# Reading a minibinder's interface with ARL4A

The target is ADP-ribosylation factor-like protein 4A (ARL4A), a small GTP-binding protein. Its site spans several strands, nearby loops and a helical stretch, which a 75-residue minibinder meets with its first and third helices.

Target sequence: MGNGSSDHHSLFPCLPSFQALHIVILGLDSAGKTTVLYRLRFNEFVNTVPTKGFNTEKIKVSVKGSRQTVSFHFWDVGGQEKLRPLWRSYTRCADGIVFVVDSVDTDRIEEAKTELHKITRLAENQGVPVLVVANKQDLRNSLSLSDTESLLALGELSSATPWHLQPACAIIGEGLQEGLQKLHAMIMKRRKTQRQQKKKRCCNKSGNYKV

Starting binder sequence: QEEEEYLAYIEKFGRELGLFQQAFEKYPNDPARLKRELEAIVRRQHAILRKYADGDTTMMQYIIEGHEKYIASIQ

Backbone model:
């Protein structure tokens, strides 16, 4: 008869494998979000047929400098204008946001900027890390990272919003895992900071006032 | 086992989410039919949520709330 402690002393304190970080993948309706998800699942090919209506994917991401992996649950939401009002509902308890940008569609870069800043300004999304994926970087006429950063005005995002701009080519899989590792690091750093801030307030409150 | 049940639950919910997004292509000129289709989808999402209520359902709850508000805004 086993008790509740049979293996946990010899293992890292691991969460059950179904506890994953919730990531919402956003972007305009031609940015390549579906291709990004397919390439992240390259070794576990899943036939994503539109008639099934499947919009979630579980992606395992290697932790840099570790043998461990973490599970990201991606929620692939529509990028069509009529569906964008729903984005705020999808992001309310997300651990991170992936925002996919088409690096060659310069006609829509201002629209992408508007939507990125709108979603990150919501009070409920304060501090949620953002990975900006500059997709289609393999193409000759793609925007440079410097131009992408400037045109999306990433420097004008709130100082509370951690972000990383990642060049990627989803078709050949370049850049995607590196980007997710950066996103994971930002998520973990945010959780650490939140713990430290909570601990600091507790200590300061208890010892201040005599007069 | 617990992981397999959770993944099946998430997959089932994700299919309804996909159908929600596709309905706008299906009924571009019939807001009454669109509204009825979206309402049926939300009812199935609630049923999925009730069946697996002991898990972490917060993300799915926020999605359903957003869908209900959106449906209410349709004429």
């Amino acid at each position: 008869m086993g008790n509740g402690s049979s293996d946990h002393h010899s293992l890292f304190p691991c969460l059950p494998s179904f506890q994953a970080l919730h990531i919402v993948i956003l972007g305009l309706d031609s940015a390549g979000k579906t291709t990004v998800l397919y390439r992240l699942r390259f070794n576990e090919f899943v036939n994503t047929v539109p008639t099934k209506g499947f919009n979630t994917e579980k992606i395992k991401v290697s932790v840099k400098g570790s043998r461990q992996t973490v599970s990201f649950h991606f929620w692939d939401v529509g990028g069509q204008e009529k569906l964008r009002p729903l984005w705020r509902s999808y992001t309310r308890c997300a651990d991170g946001i992936v925002f996919v940008v088409d690096s060659v569609d310069t006609d829509r870069i201002e629209e992408a900027k508007t939507e990125l800043h709108k979603i990150t300004r919501l009070a409920e999304n304060q501090g949620v890390p953002v990975l900006v994926v500059a997709n289609k970087q393999d193409l000759r006429n793609s925007l440079s990272l410097s131009d992408t950063e400037s045109l999306l005005a990433l420097g004008e995002l709130s100082s509370a919003t951690p972000w990383h701009l990642q060049p990627a080519c989803a078709i050949i899989g370049e850049g995607l895992q590196e980007g997710l590792q950066k996103l994971h690091a930002m998520i973990m750093k945010r959780r650490k900071t939140q713990r430290q801030q909570k601990k600091k307030r507790c200590c300061n409150k208890s010892g201040n006032y005599k007069v | 086992q617990e992981e397999e049940e959770y993944l099946a639950y998430i997959e089932k919910f994700g299919r309804e989410l996909g159908l929600f997004q596709q309905a706008f292509e299906k009924y571009p000129n019939d807001p009454a039919r669109l509204k009825r289709e979206l309402e049926a989808i939300v009812r199935r999402q609630h049923a999925i949520l009730r069946k697996y209520a002991d898990g972490d359902t917060t993300m799915m709850q926020y999605i359903i709330e957003g869908h209900e508000k959106y449906i209410a805004s349709i004429q």

Structures and outcomes are computed, not measured: each effect reflects how a structure prediction rates the interface. Each candidate is built from and compared with the reference, the best design so far, initially the starting binder.

## 1. What do p.Gly18Gln and p.Gly55Val do?

Computed binding stays about level, and neither is kept. In binder helix 1, Gly18 only grazes target Asn55, whereas glutamine rests against target Gly53 and Asn55. At binder loop position 55, neither glycine nor valine holds a lasting contact. Other contacts come and go, with no apparent net benefit.

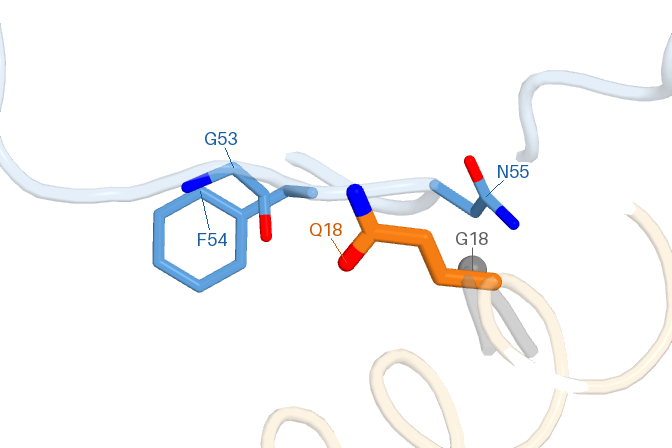
Binder mutation p.Gly18Gln, old residue in gray and new in orange, with target Gly53, Phe54 and Asn55 in blue. Throughout, dashed lines are the polar contacts of just the one model drawn; the text counts only contacts that most of the models share.

## 2. How do p.Phe24Val and p.Glu25Leu fare?

Computed binding goes up, and this candidate becomes the reference. In binder helix 1, Phe24 lies against target Leu83, while the smaller valine meets both Lys82 and Leu83. Binder Glu25 hardly reaches target Gln80, but leucine settles against Gln80 and Leu83. Two aliphatic side chains plausibly cover this hydrophobic target leucine better, though neither mutation is tested alone.

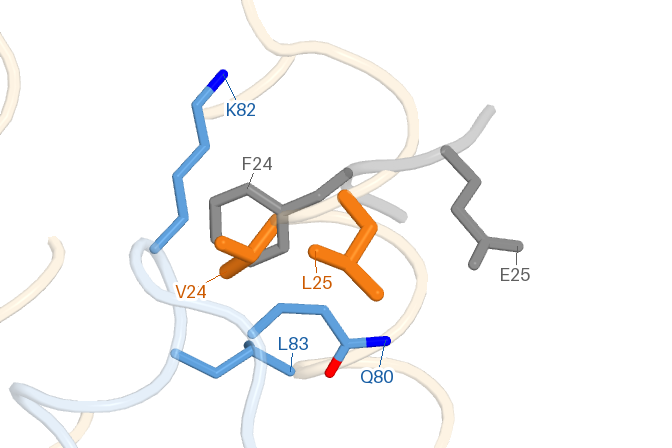
Binder mutations p.Phe24Val and p.Glu25Leu with target Gln80, Lys82 and Leu83.

## 3. What follows from p.Gly14Asn and p.His67Trp?

The pair is strongly disfavored by the calculation and is dropped. Binder Gly14 skims target Asn55 and Thr56, and asparagine hydrogen-bonds to both. In binder helix 3, tryptophan loses the hydrogen bond from His67 to target Tyr90. The binder also shifts, and its Ile10 leaves target Trp75. Either larger side chain may disturb how the helices sit.

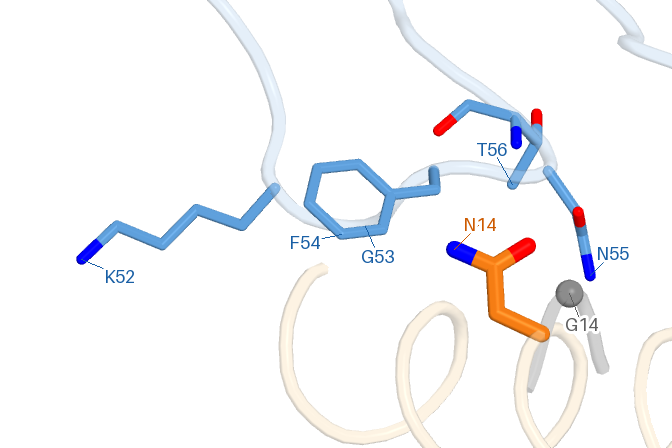
Binder mutation p.Gly14Asn beside the target stretch from Lys52 to Thr56.

## 4. What happens with p.Leu7Gln and p.Met59Ser?

The calculation shows little difference, so the reference stands. Binder Leu7 leans on target Lys58, and binder Met59 on target His22 and Trp75. Their polar replacements keep only faint contacts, which suggests that neither original side chain is essential.

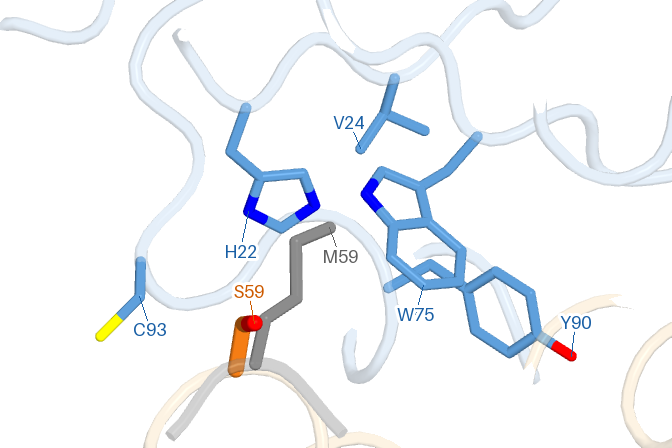
Binder mutation p.Met59Ser with target His22, Val24, Trp75, Tyr90 and Cys93.

## 5. What is the effect of p.Gly18Tyr and p.Pro28Thr?

They are computed to be roughly neutral and are not retained. Binder Tyr18 presses on target Asn55, and Thr28, in a binder loop, on target Lys82; the old residues only brush these partners. Binder Tyr70 meanwhile loses its hydrogen bond to the target Lys82 backbone. As in candidate 1, filling out position 18 brings no evident advantage.

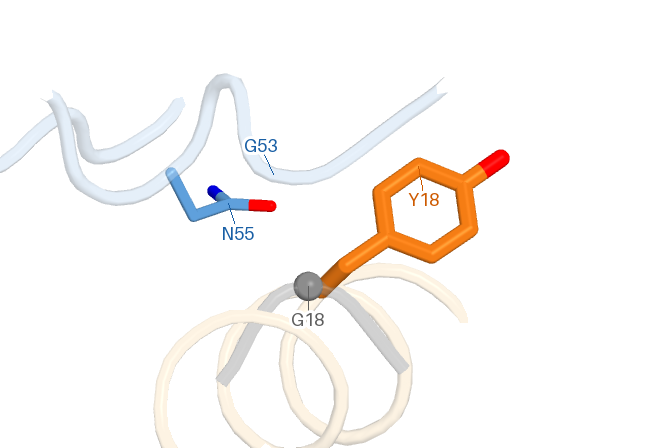
Binder mutation p.Gly18Tyr near target Gly53 and Asn55.

## 6. How do p.Gly14Leu and p.Thr58Phe compare with the reference?

Computed binding goes down sharply, and both are discarded. Unlike glycine, binder Leu14 reaches target Trp75, while binder Ile10 and Phe13 lose that ring. Binder position 58 trades a light touch on target Cys93 for contacts with target Pro13 and Cys14. Both candidates that enlarge binder Gly14 fare badly, so helix 1 may need clearance there, although each carries a second mutation.

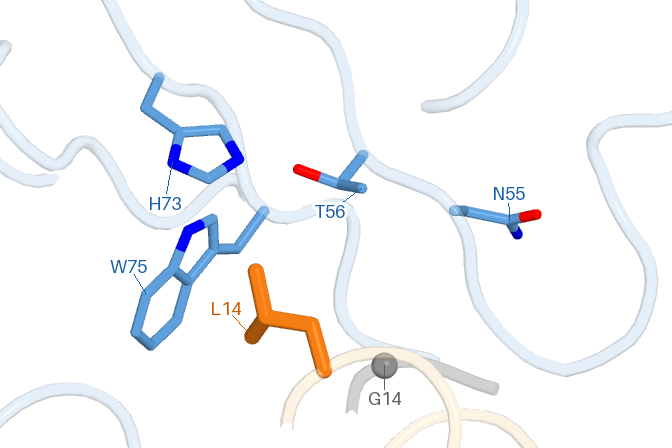
Binder mutation p.Gly14Leu with target Asn55, Thr56, His73 and Trp75.

## 7. What comes of p.Pro28Glu and p.Met60Tyr?

Together they are expected to hurt, and the reference is unchanged. Two marginal contacts become firmer: binder Glu28 forms a salt bridge with target Lys82, and binder Tyr60 lies against target Trp75. However, binder Glu3 leaves target Phe18, and binder Gln21 loses its hydrogen bond to target Tyr90. The contacts do not clearly identify the cause.

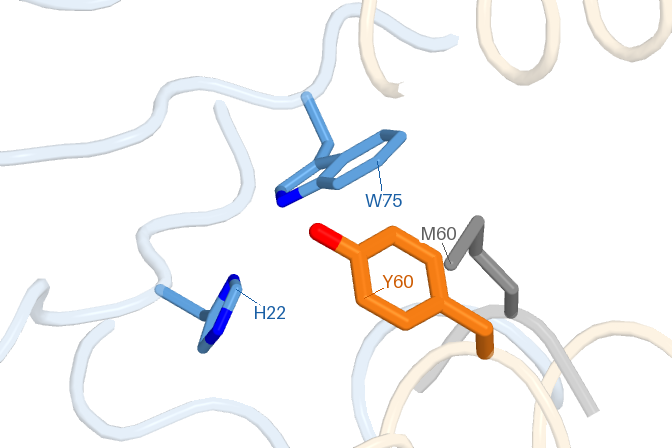
Binder mutation p.Met60Tyr beside target His22 and Trp75.

## 8. What do p.Gln21Ile and p.Thr58Arg change?

Computed binding hardly moves, and neither is carried forward. Binder Gln21 hydrogen-bonds to target Tyr90 and the backbone of target Asp76 and Gly78. Isoleucine cannot, but it preserves the contacts with target Val77 and Leu83, which may matter as much. Binder Arg58 meets target Cys93 more fully than threonine does and could mask a loss.

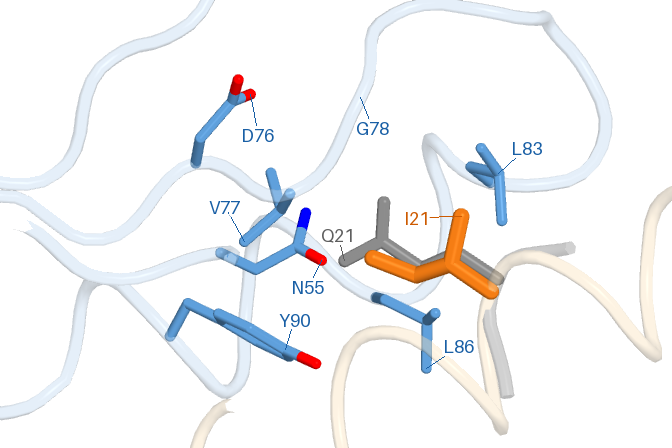
Binder mutation p.Gln21Ile among target Asp76, Val77, Gly78, Leu83 and Tyr90.

## 9. How does p.Ile63Tyr fare?

It is neither favored nor disfavored by the calculation, so isoleucine stays. Binder Ile63, in helix 3, sits against target Trp75 and Tyr90. Tyrosine keeps both partners and adds hydrogen bonds to target His22 and the Tyr90 backbone. Binder Gln21 loses several interactions at the same time, possibly cancelling the gain.

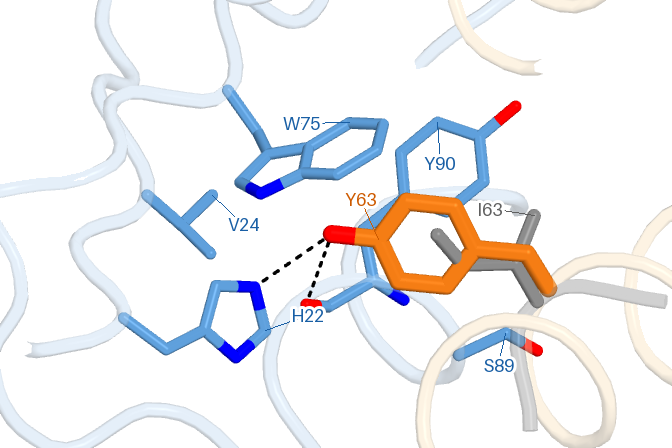
Binder mutation p.Ile63Tyr with target His22, Trp75, Ser89 and Tyr90.

## 10. What happens with p.Val24Tyr and p.Gly66Tyr?

This pair is computed to be highly unfavorable and is set aside. In the reference, binder Val24 fits against target Lys82 and Leu83, and binder Gly66 lies just within reach of target Leu86 and Ser89. The candidate cannot be placed reliably, so its contacts are unknown. Crowding of the target's helical stretch by the added rings is only a guess.

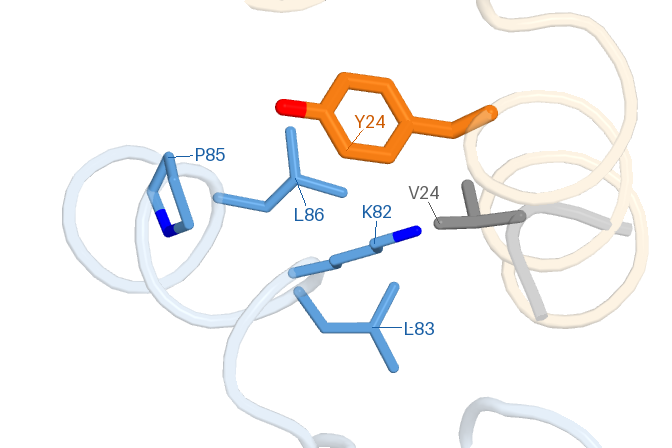
Binder mutation p.Val24Tyr with target Lys82, Leu83, Pro85 and Leu86.

## 11. What does p.Glu2Gly do?

No clear effect on binding is predicted, and glutamate stays. Binder Glu2, at the start of helix 1, rests on target Phe18, and glycine all but gives up that contact. This side chain therefore seems to contribute little.

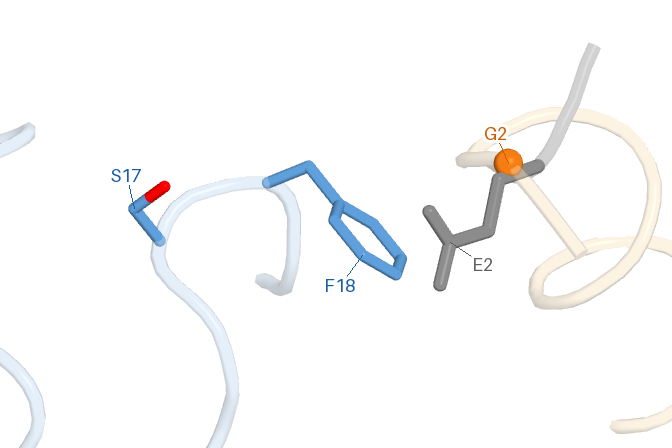
Binder mutation p.Glu2Gly near target Ser17 and Phe18.

## 12. What follows from p.Ile10Trp and p.Met59Val?

Computed binding goes down, so both are dropped. Each position still touches target Trp75, but binder residue 10 exchanges target Thr56 for His73, and binder residue 59 exchanges target His22 for Cys93. Binder Phe13 also loses target Trp75. Since candidate 4 tolerates serine at 59, the bulky tryptophan is a plausible cause, though valine is not ruled out.

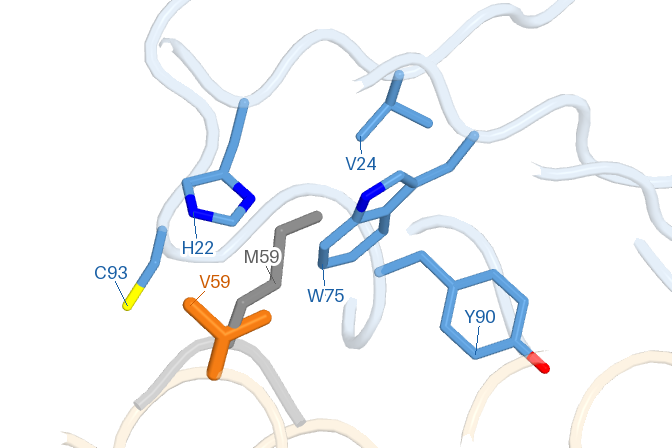
Binder mutation p.Met59Val with target His22, Val24, Trp75, Tyr90 and Cys93.

## 13. What is the effect of p.Leu7Asp and p.Leu17Ala?

The pair is expected to help, and both enter the reference. Where binder Leu7 simply touches target Lys58, aspartate adds a salt bridge to it and a hydrogen bond to target His73. Binder Ala17 keeps target Tyr90 but gives up leucine's contacts with target Asn55 and Trp75. Glutamine at 7 brings no gain in candidate 4, hinting that charge matters, but the alanine may also contribute.

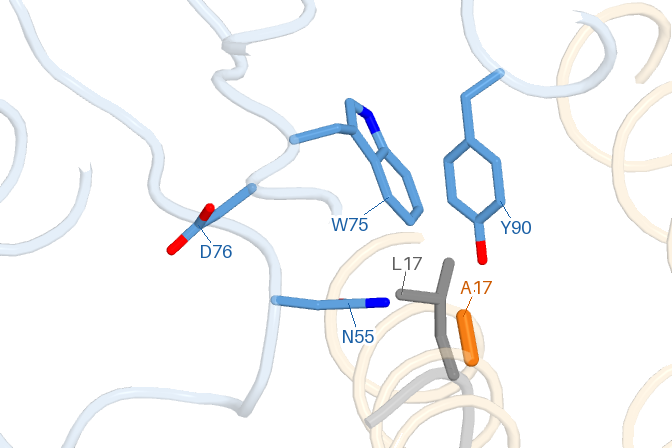
Binder mutation p.Leu17Ala with target Asn55, Trp75, Asp76 and Tyr90.

## 14. How do p.Leu19Val and p.His67Arg compare with the reference?

Computed binding goes down steeply, and neither is kept. Binder position 19 has little contact with the target in either form. Binder Arg67 hydrogen-bonds to target Tyr90, as histidine does, so the contacts do not readily explain the drop. Taken with candidate 3, it suggests that histidine's compact shape suits this spot.

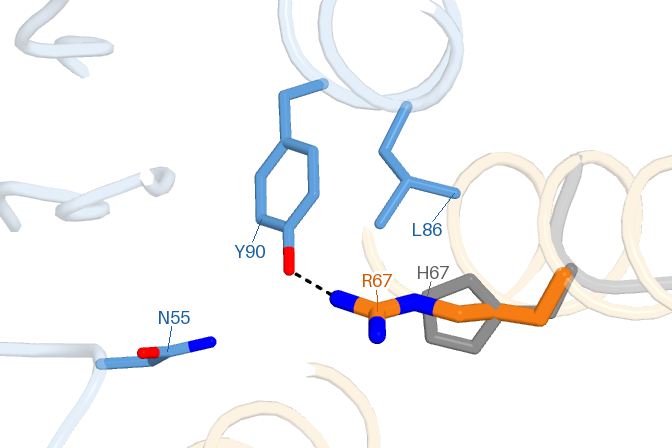
Binder mutation p.His67Arg beside target Asn55, Leu86 and Tyr90.

## 15. What comes of p.Glu2Met and p.Ile10Asn?

Predicted binding is much the same, and the reference holds. Binder Met2 largely loses glutamate's contact with target Phe18. Binder Ile10 now touches target His73 and Trp75, of which asparagine retains Trp75. Position 10 apparently accepts a polar side chain of modest size.

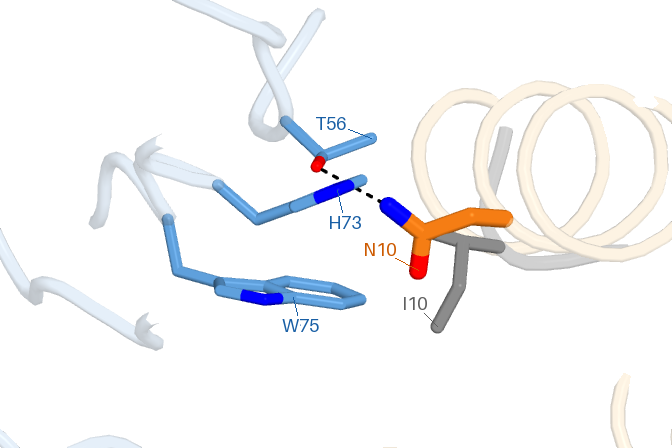
Binder mutation p.Ile10Asn with target Thr56, His73 and Trp75.

## 16. What does p.Gly55Phe change?

It is favored by the calculation and joins the reference. Binder Gly55 has no stable partner, whereas phenylalanine extends from the loop to target Phe18. Binder Tyr6 also gains a hydrogen bond to target His22, and binder Met60 meets target Trp75. Valine makes no lasting contact here in candidate 1, so the aromatic ring's reach probably matters.

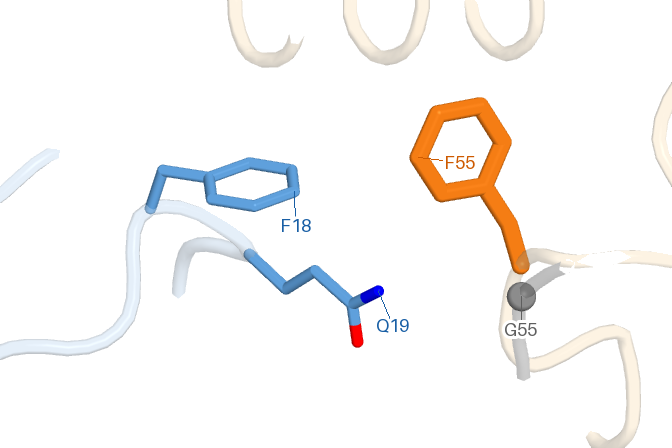
Binder mutation p.Gly55Phe beside target Phe18 and Gln19.

## Which design ranks highest overall?

Candidate 16 does, carrying p.Leu7Asp, p.Leu17Ala, p.Phe24Val, p.Glu25Leu and p.Gly55Phe. Its computed binding is far above that of the starting binder, and its interface is predicted with confidence.

Final binder sequence: QEEEEYDAYIEKFGREAGLFQQAVLKYPNDPARLKRELEAIVRRQHAILRKYADFDTTMMQYIIEGHEKYIASIQ

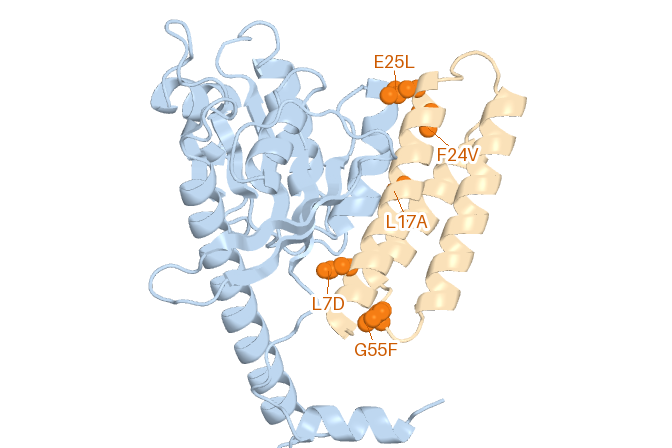
The whole final complex, target in pale blue and binder in pale orange, with side chains that differ from the start as orange spheres.

## What does this target want from a binder?

The predictions favor a hydrophobic center, with binder Ile10, Phe13, Met59, Met60 and Ile63 around target Trp75, though positions 10, 59 and 63 allow some variation. Alongside, binder Phe20 and Tyr70 cover target Leu86, and binder Tyr62 and Glu65 engage target Arg92; these binder positions are untested.

Around that center, they favor aliphatic residues at binder positions 24 and 25 against target Leu83, an acidic residue at 7 facing target Lys58 together with alanine at 17, and an aromatic ring at 55 for target Phe18. Only the last is supported by a lone mutation.

They disfavor candidates that enlarge binder Gly14, replace His67 with a larger residue, or put tyrosines at both 24 and 66, and less strongly those pairing Trp10 with Val59 or Glu28 with Tyr60. All these warnings come from paired mutations. Added contacts alone are a poor guide to computed binding, because a new interaction often arrives with the loss of another.